# Antibody Fv variants against ribosomal protein L23

The target is 50S ribosomal protein L23 from Ignisphaera: MNNEESRIVDKNKTVISFVTTEKAYLLAEKYNYIVIKTYRSVNKKQIKEFIEKSYNVKVVKVNTLIDRDGYKKAYVKLAPEYRALDIMERTSR

The starting Fv, with heavy (HC) and light (LC) chains each numbered sequentially: VH: QVQLVQSGAEVKKPGASVKVSCKASGYSITDYGMNWMRQAPGQGLEWMGWIAGYDGSIKYADKFQGRVTFTLDTSISTAYMELSRLRSDDTAVYYCARARRGAPAFAYWGQGTLVTVSS VL: DVVMTQSPLSLPVTLGQPASISCRSSQSLDGIYLLYRFHWYLQKPGQSPQLLIYKVSDRASGVPDRFSGSGSGTDFTLKISRVEAEDVGVYYCMQAFPNSPTFGQGTKLEIK

In silico complex, binder last:
Amino acid sequence: MNNEESRIVDKNKTVISFVTTEKAYLLAEKYNYIVIKTYRSVNKKQIKEFIEKSYNVKVVKVNTLIDRDGYKKAYVKLAPEYRALDIMERTSR
Amino acid sequence: QVQLVQSGAEVKKPGASVKVSCKASGYSITDYGMNWMRQAPGQGLEWMGWIAGYDGSIKYADKFQGRVTFTLDTSISTAYMELSRLRSDDTAVYYCARARRGAPAFAYWGQGTLVTVSS
Amino acid sequence: DVVMTQSPLSLPVTLGQPASISCRSSQSLDGIYLLYRFHWYLQKPGQSPQLLIYKVSDRASGVPDRFSGSGSGTDFTLKISRVEAEDVGVYYCMQAFPNSPTFGQGTKLEIK
């Protein structure tokens, strides 16, 4: 079980939460990745489109795996003109 | 270190096309989007669109949709903007520009390419 | 499209005096997206535009601290605390995001 904290409101259930562990923070700072938890049925294209539309950023790539709890964990790399840390620290409106 | 060098000035007749090049150095052009702006004489700046090599995405400003085409040649680190069916009001200086790291703000600009469209 | 309206369009200033340029957007630029949405450029005579202020208030590399930016919502301001001869040119505000970037009309700063 992760100590994730979610700041995303996703009425279409594409993204469950952001992963905000210390490792996720380091990935954001060092490699410009955000890490999210989502349902197994959600594919990389859906994740890319959701993140781009919701946060008005560009996504370079998405890598996924199925975690021990049966949910999908996605590693979403942002284009360098956008900061993953800004997304992780966002306050939903 | 980052440098954008554009092709030289062009004179065209109405109805023709023009293709402006923008050669990038100091970074890989697949890492960032390339933006295109223009500026008519004595006028302000106008965004024309962008192209991103990292995912193949392109956005054209609505005003130019159907007349402008952006391409990349990554083997020579060069972006191209082609504008067709030229009109006299397309006379402008055309710029390529790249955003800075960490903000979608244009930190690097080409020197500009004057395109004159006259009958 | 978001329309950006600058004021004044012409700004004659005595050397050493402060200057202020206003930019108003047709839509609020509120929220977390504000950091990515609003920037200032300077185009000196005969030159390409250069980035001056990004993310509302952050100075670009090499920009002296006499330049400052502020604002939120629909109202943004660029201030020069003490105008120098090298500050002559046309200043443009820009909203970049979430949609197509749009620029203000420009403010021509001149030494009188």

Nothing here is measured: every structure and outcome comes from a computational prediction.

## HC D55S and LC P98A

The starting design is the first parent sequence. Its HC D55 forms salt bridges with target K48 and K58, close to the like-charged E52, while LC P98 rests against target N56.

These replacements are expected to weaken the complex greatly, and neither is kept. No reliable binding arrangement emerges. Serine cannot pair charges with the lysines and alanine offers less surface than proline, so either loss could matter.

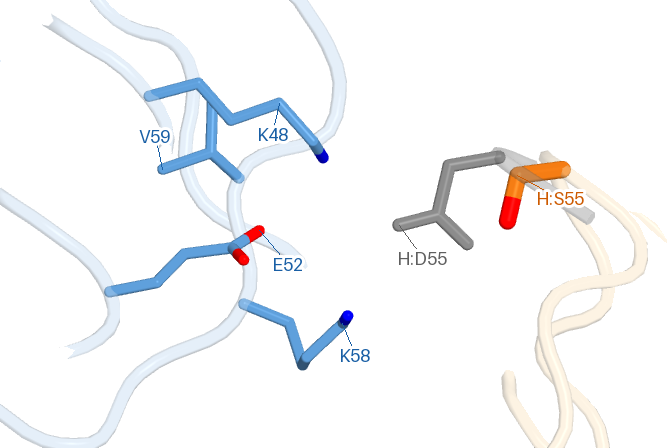
HC D55S overlaid on the parent pose near target K48, E52 and K58, with the old side chain gray, the new one orange and target residues blue. Throughout, dashed lines are the polar contacts of just the one model drawn; a bond that most other predictions lack is treated as absent in the text.

## HC Y32H and HC D55W

HC Y32 lies against target P80, and HC D55 pairs with the two target lysines.

The prediction for this pair is strongly unfavorable, so the parent sequence stays. The Fv cannot be placed with confidence. Both variants lacking HC D55 fare badly, suggesting that its charge is useful, although neither changes it alone.

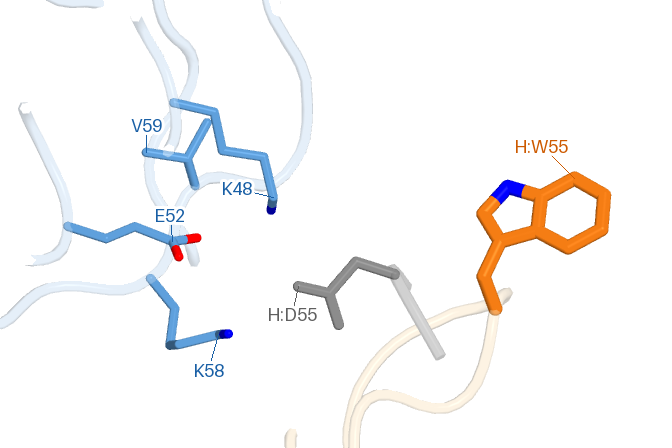
HC D55W overlaid on the parent pose beside target K48, E52 and K58.

## HC Y32W and LC Y36N

HC Y32 contacts target P80. LC Y36 leans on target Y82 and hydrogen-bonds to target D86 and the R83 backbone.

This variant is predicted to bind far more strongly and becomes the parent sequence. HC W32 still meets target P80, while LC N36 only grazes target Y82 and D86. HC D55 loses both its salt bridge to target K58 and its proximity to E52. The broader tryptophan ring may cover proline better, or the smaller asparagine may let the light chain settle; their contributions cannot be separated here.

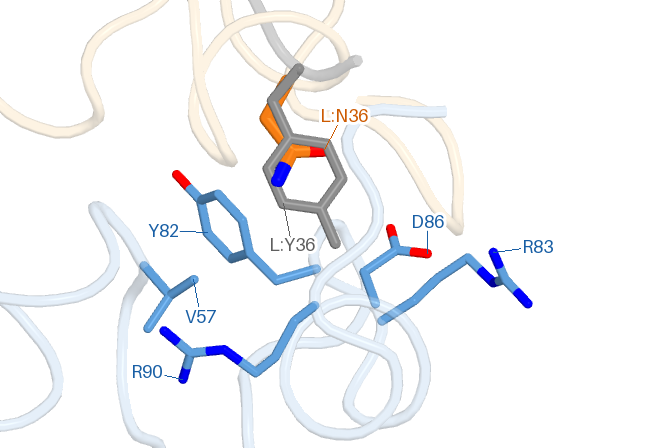
LC Y36N with target Y82, R83 and D86.

## HC W32Y and LC G31K

HC W32 sits on target P80, whereas LC G31 has no consistent target contact.

The expectation is that these replacements weaken binding, and both are dropped. The restored tyrosine still meets target P80, and LC K31 brushes target T91. LC N36 gains a hydrogen bond to target D86 and LC R37 reaches target Y82, but LC I32 leaves target Y55. The smaller ring or that lost packing may outweigh the gains.

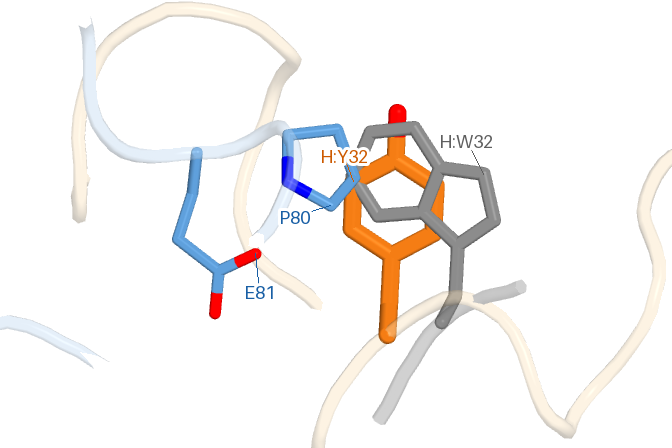
HC W32Y with target P80 and E81.

## HC G102A and LC I32R

HC G102 shares a backbone-to-backbone hydrogen bond with target P80, and LC I32 lies against target Y55 and R90.

With these replacements, the modelled complex appears less stable, so the parent sequence stands. HC A102 keeps the bond and adds contact with target R83. LC R32 retains target Y55 but loses R90, plausibly because two arginines repel.

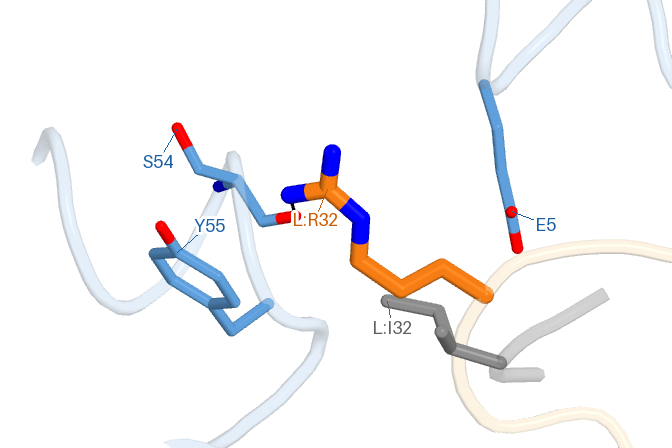
LC I32R near target S54 and Y55, with the parent binder overlaid on the new pose.

## HC D31G and LC N36R

Both original residues make only glancing contact: HC D31 with target P80, and LC N36 with target Y82 and D86.

Note that this pair is expected to weaken the complex sharply, and it is discarded. There is no dependable pose to inspect. Arginine may be too long or wrongly charged for this spot, and glycine may loosen the first heavy-chain loop.

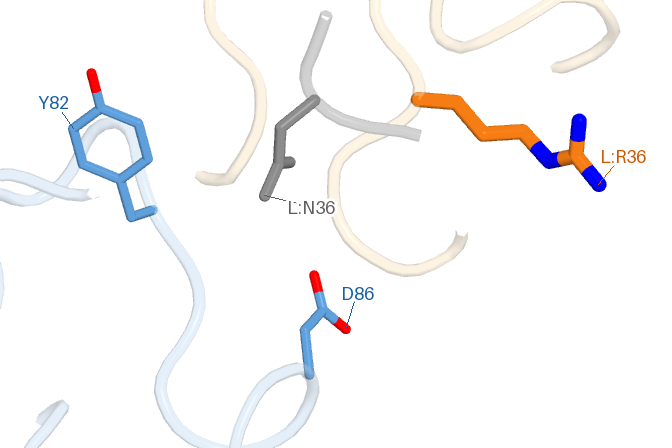
LC N36R with target Y82 and D86.

## HC W32Y and HC Y54M

HC W32 covers target P80, while HC Y54 rests on target V60, a strand residue, and A79.

The computed effect is strongly unfavorable, and neither replacement carries forward. The binder's placement becomes uncertain. Shrinking one ring and swapping another for a flexible chain may spoil the fit to these nonpolar residues.

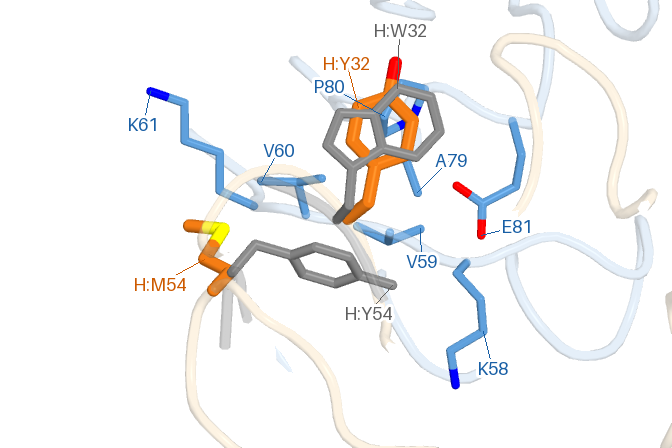
HC Y54M and HC W32Y overlaid on the parent pose near target V60, A79 and P80.

## HC Y54L and HC P104E

HC Y54 touches target V60 and A79, and HC P104, in the third heavy-chain loop, touches target Y82.

This binder is predicted to bind far more weakly than the parent sequence, which is retained. No trustworthy arrangement is found. Leucine may not reproduce tyrosine's fit, while glutamate exchanges a rigid ring for a charge that could repel target E81.

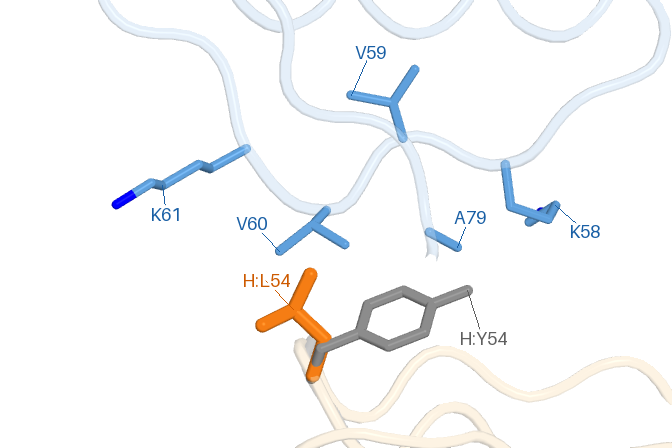
HC Y54L overlaid on the parent pose near target K58, V60 and A79.

## HC W32Y and HC R101G

In the parent sequence, HC W32 and HC R101 both press against target P80.

The expected result is much weaker binding, so the variant is set aside. The complex has no well-defined pose. Trimming both side chains probably uncovers target P80, and glycine may make the third heavy-chain loop too flexible.

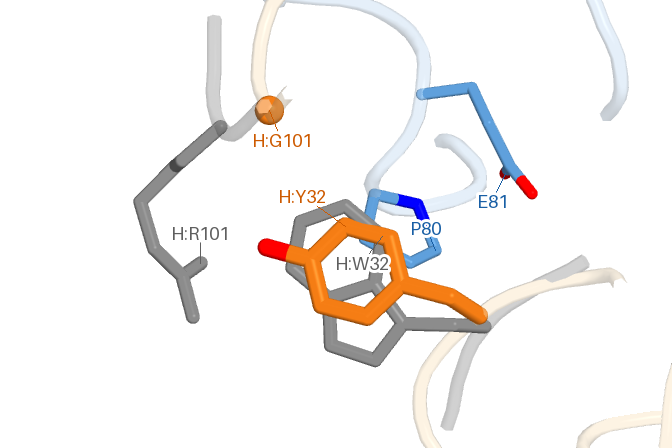
HC W32Y and HC R101G with target P80 and E81.

## LC D30S and LC Y33F

LC D30 makes no lasting target contact. LC Y33 hydrogen-bonds to the backbone of target S54 and lies along S54, Y55 and N56.

Carrying both replacements, the modelled complex appears more stable, and this becomes the parent sequence. LC S30 also lacks a steady partner, but LC F33 now meets target Y55, D86, I87 and R90. Losing the hydroxyl may free the ring to settle on this largely helical surface, though removing the charge at LC position 30 could also contribute.

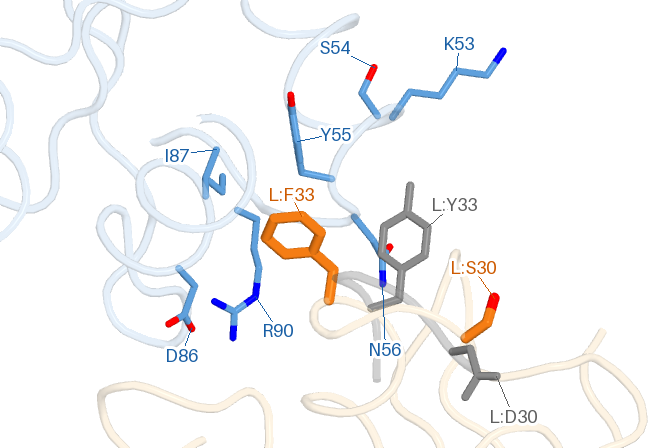
LC Y33F and LC D30S with target S54, Y55, D86, I87 and R90.

## LC F33L and LC F97S

LC F33 contacts target Y55, D86, I87 and R90, while LC F97 rests on target N56.

These replacements are expected to strengthen the complex, and both enter the parent sequence. LC L33 keeps target Y55, D86 and R90, and LC S97 has no regular contact. Neither ring seems necessary, but the contacts at these positions do not explain the gain.

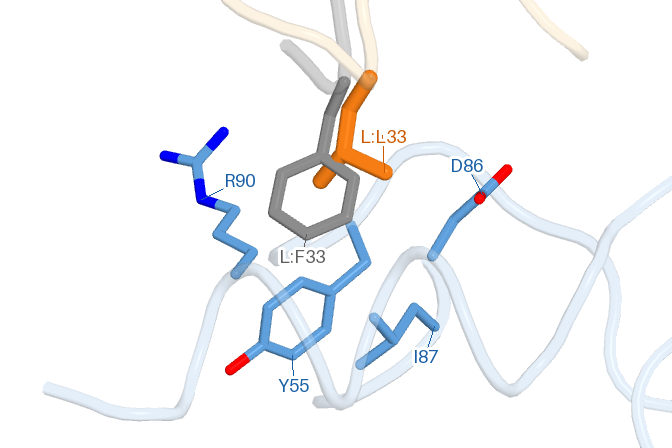
LC F33L with target Y55, D86, I87 and R90.

## HC R101M and HC A103Y

HC R101 now only skims target P80 and E81. The backbone of HC A103 hydrogen-bonds to that of target E81.

The prediction is unfavorable, and the parent sequence is unchanged. Yet HC M101 packs against target P80, and HC Y103 keeps the backbone bond while adding packing and a hydrogen bond with target R83. These contacts do not account for the decline; losing a positive charge near target E81 is one possibility.

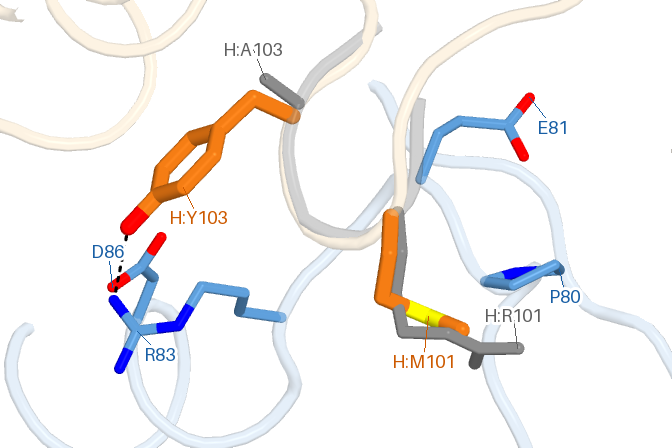
HC A103Y and HC R101M with target P80, E81 and R83.

## HC W32F and HC Y54F

HC W32 lies on target P80, and HC Y54 on target V60 and A79.

This variant is predicted to bind far more weakly and is not kept. Both phenylalanines retain those partners, and HC R101 closes onto target P80, so the contacts offer no clear explanation. Tryptophan's breadth or tyrosine's hydroxyl may supply something that a plain phenyl ring cannot.

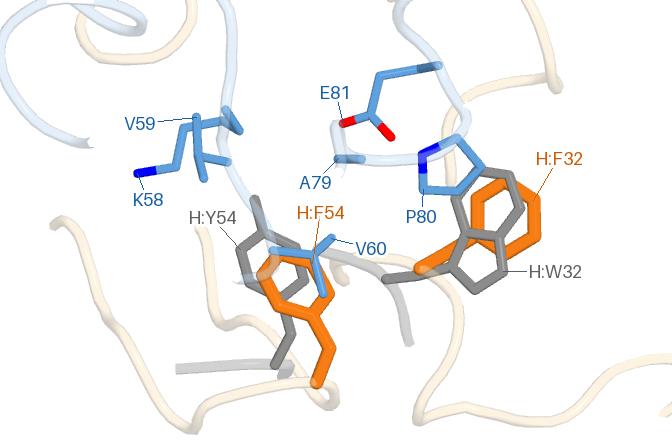
HC Y54F and HC W32F with target V60, A79 and P80.

## HC G102A and LC L33M

HC G102 bonds through its backbone to target P80, and LC L33 touches target Y55, D86 and R90.

Binding is expected to stay about the same, and the parent sequence remains. HC A102 keeps its bond and adds target R83, while LC M33 trades target R90 for I87. LC R37 loses its packing against target Y82 and its hydrogen bonds to the target Y55 and N56 backbones. Gains and losses may cancel.

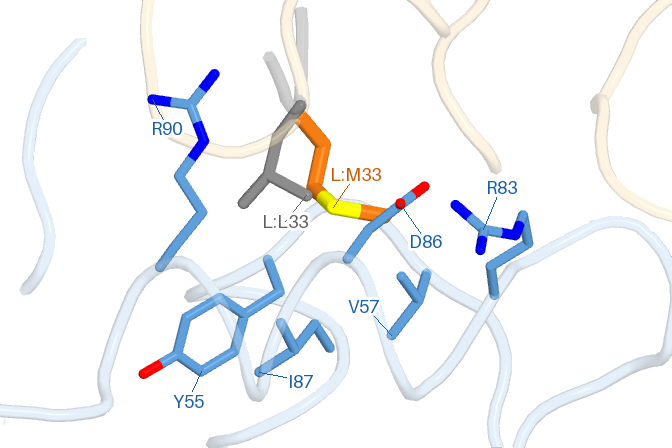
LC L33M with target Y55, D86, I87 and R90.

## HC G102M and LC L33I

Again, HC G102 starts bonded to the target P80 backbone, and LC L33 against target Y55, D86 and R90.

With this pair, the modelled complex appears about as stable as before, and neither replacement is adopted. HC M102 preserves the bond and reaches target R83, while LC I33 contacts target D86 and I87. LC R37 gains a hydrogen bond to target N56, and LC K55 no longer sits near the like-charged target R83. Both positions seem tolerant, perhaps because one bonds through its backbone and the other accepts several nonpolar shapes.

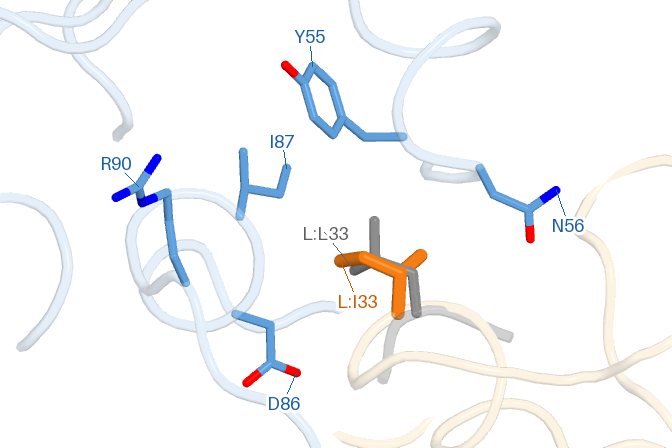
LC L33I with target Y55, D86, I87 and R90.

## HC Y54I and HC R100N

HC Y54 covers target V60 and A79, while HC R100 lightly touches target P80 and E81.

Note that these replacements are expected to weaken the complex greatly, so both are rejected. The Fv has no convincing placement. Branched isoleucine may fit poorly where tyrosine lies, and asparagine removes a charge that may attract target E81.

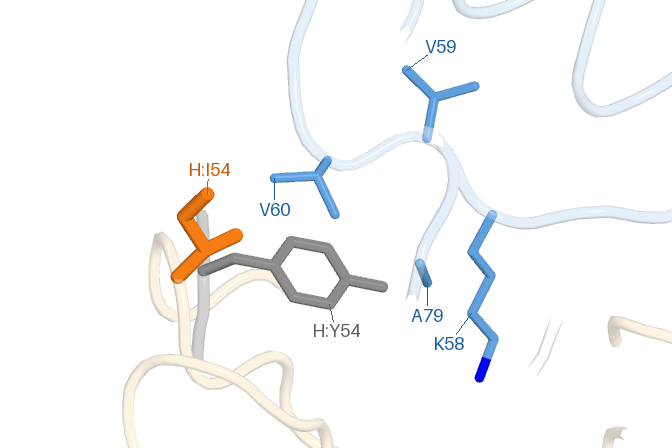
HC Y54I overlaid on the parent pose near target K58, V60 and A79.

## HC Y54T and HC A103V

HC Y54 spans target V60 and A79, and HC A103 pairs its backbone with that of target E81.

The computed effect is unfavorable, and the parent sequence holds. HC V103 keeps the bond, but HC T54 reaches only target V60, which HC D55 now touches too. LC L33 and LC N36 lose target D86, and LC K55 leaves target R83. Threonine is probably too short to span the patch, though either replacement could disturb the light chain's fit.

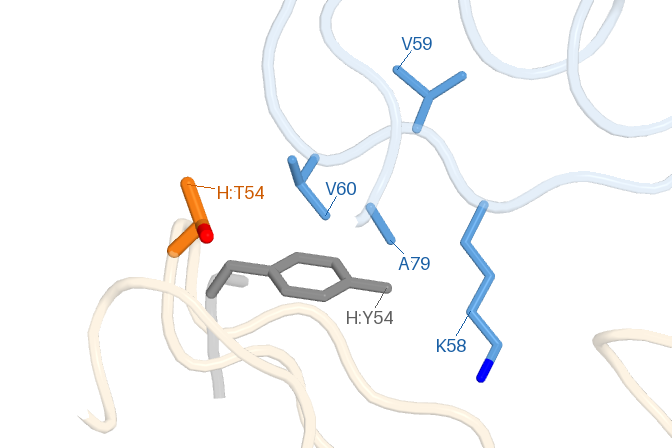
HC Y54T with target K58, V60 and A79.

## HC W32V and HC W50Q

HC W32 rests on target P80, and HC W50 lies against target K58.

This binder is predicted to bind more weakly than the parent sequence and is dropped. The pose shifts: HC V32 meets target P80 and E81, while HC Q50 scarcely reaches target K58 and E81. HC G33 and HC Y54 gain hydrogen bonds to target E81, but HC D55 loses its salt bridge to target K48, and LC L33 loses target R90. The large rings may help fix the binder's orientation.

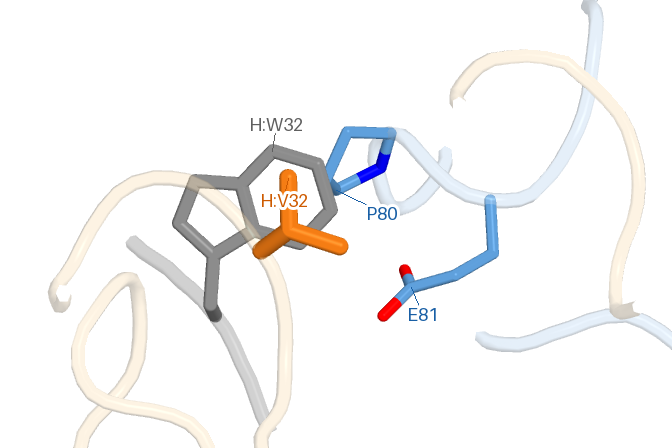
HC W32V with target P80 and E81.

## What the predictions favor

The best design carries HC Y32W with LC D30S, Y33L, Y36N and F97S, and is predicted to bind far more strongly than the start, with a confidently modelled interface.

Its sequence is: VH: QVQLVQSGAEVKKPGASVKVSCKASGYSITDWGMNWMRQAPGQGLEWMGWIAGYDGSIKYADKFQGRVTFTLDTSISTAYMELSRLRSDDTAVYYCARARRGAPAFAYWGQGTLVTVSS VL: DVVMTQSPLSLPVTLGQPASISCRSSQSLSGILLLNRFHWYLQKPGQSPQLLIYKVSDRASGVPDRFSGSGSGTDFTLKISRVEAEDVGVYYCMQASPNSPTFGQGTKLEIK

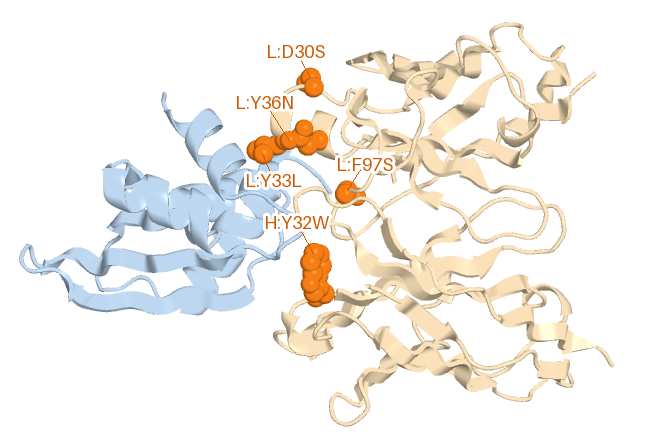
The whole final complex, with the target pale blue, the binder pale orange and side chains that differ from the start as orange spheres.

On the heavy chain, the predictions favor large aromatics: W32 on target P80, W50 on target K58, and Y54 across target V60 and A79. They also favor acidic HC D55 opposite target K48. HC G102 and A103 hydrogen-bond to the backbone of target P80 and E81, with HC P104 against target E81 and Y82.

On the light chain, they favor a medium-sized nonpolar residue at position 33, near target Y55 and D86, with leucine, methionine and isoleucine variants faring similarly. Compact, polar LC N36 bonds to target D86, LC R37 to the target Y55 and N56 backbones, and LC P98 lies along target N56 to K58.

Because replacements come in pairs, each single-position preference is an inference. With that caution, the predictions argue against shrinking the heavy-chain aromatics, even to phenylalanine, removing HC D55, P104, R100 or R101, and placing arginine at LC position 32 or 36.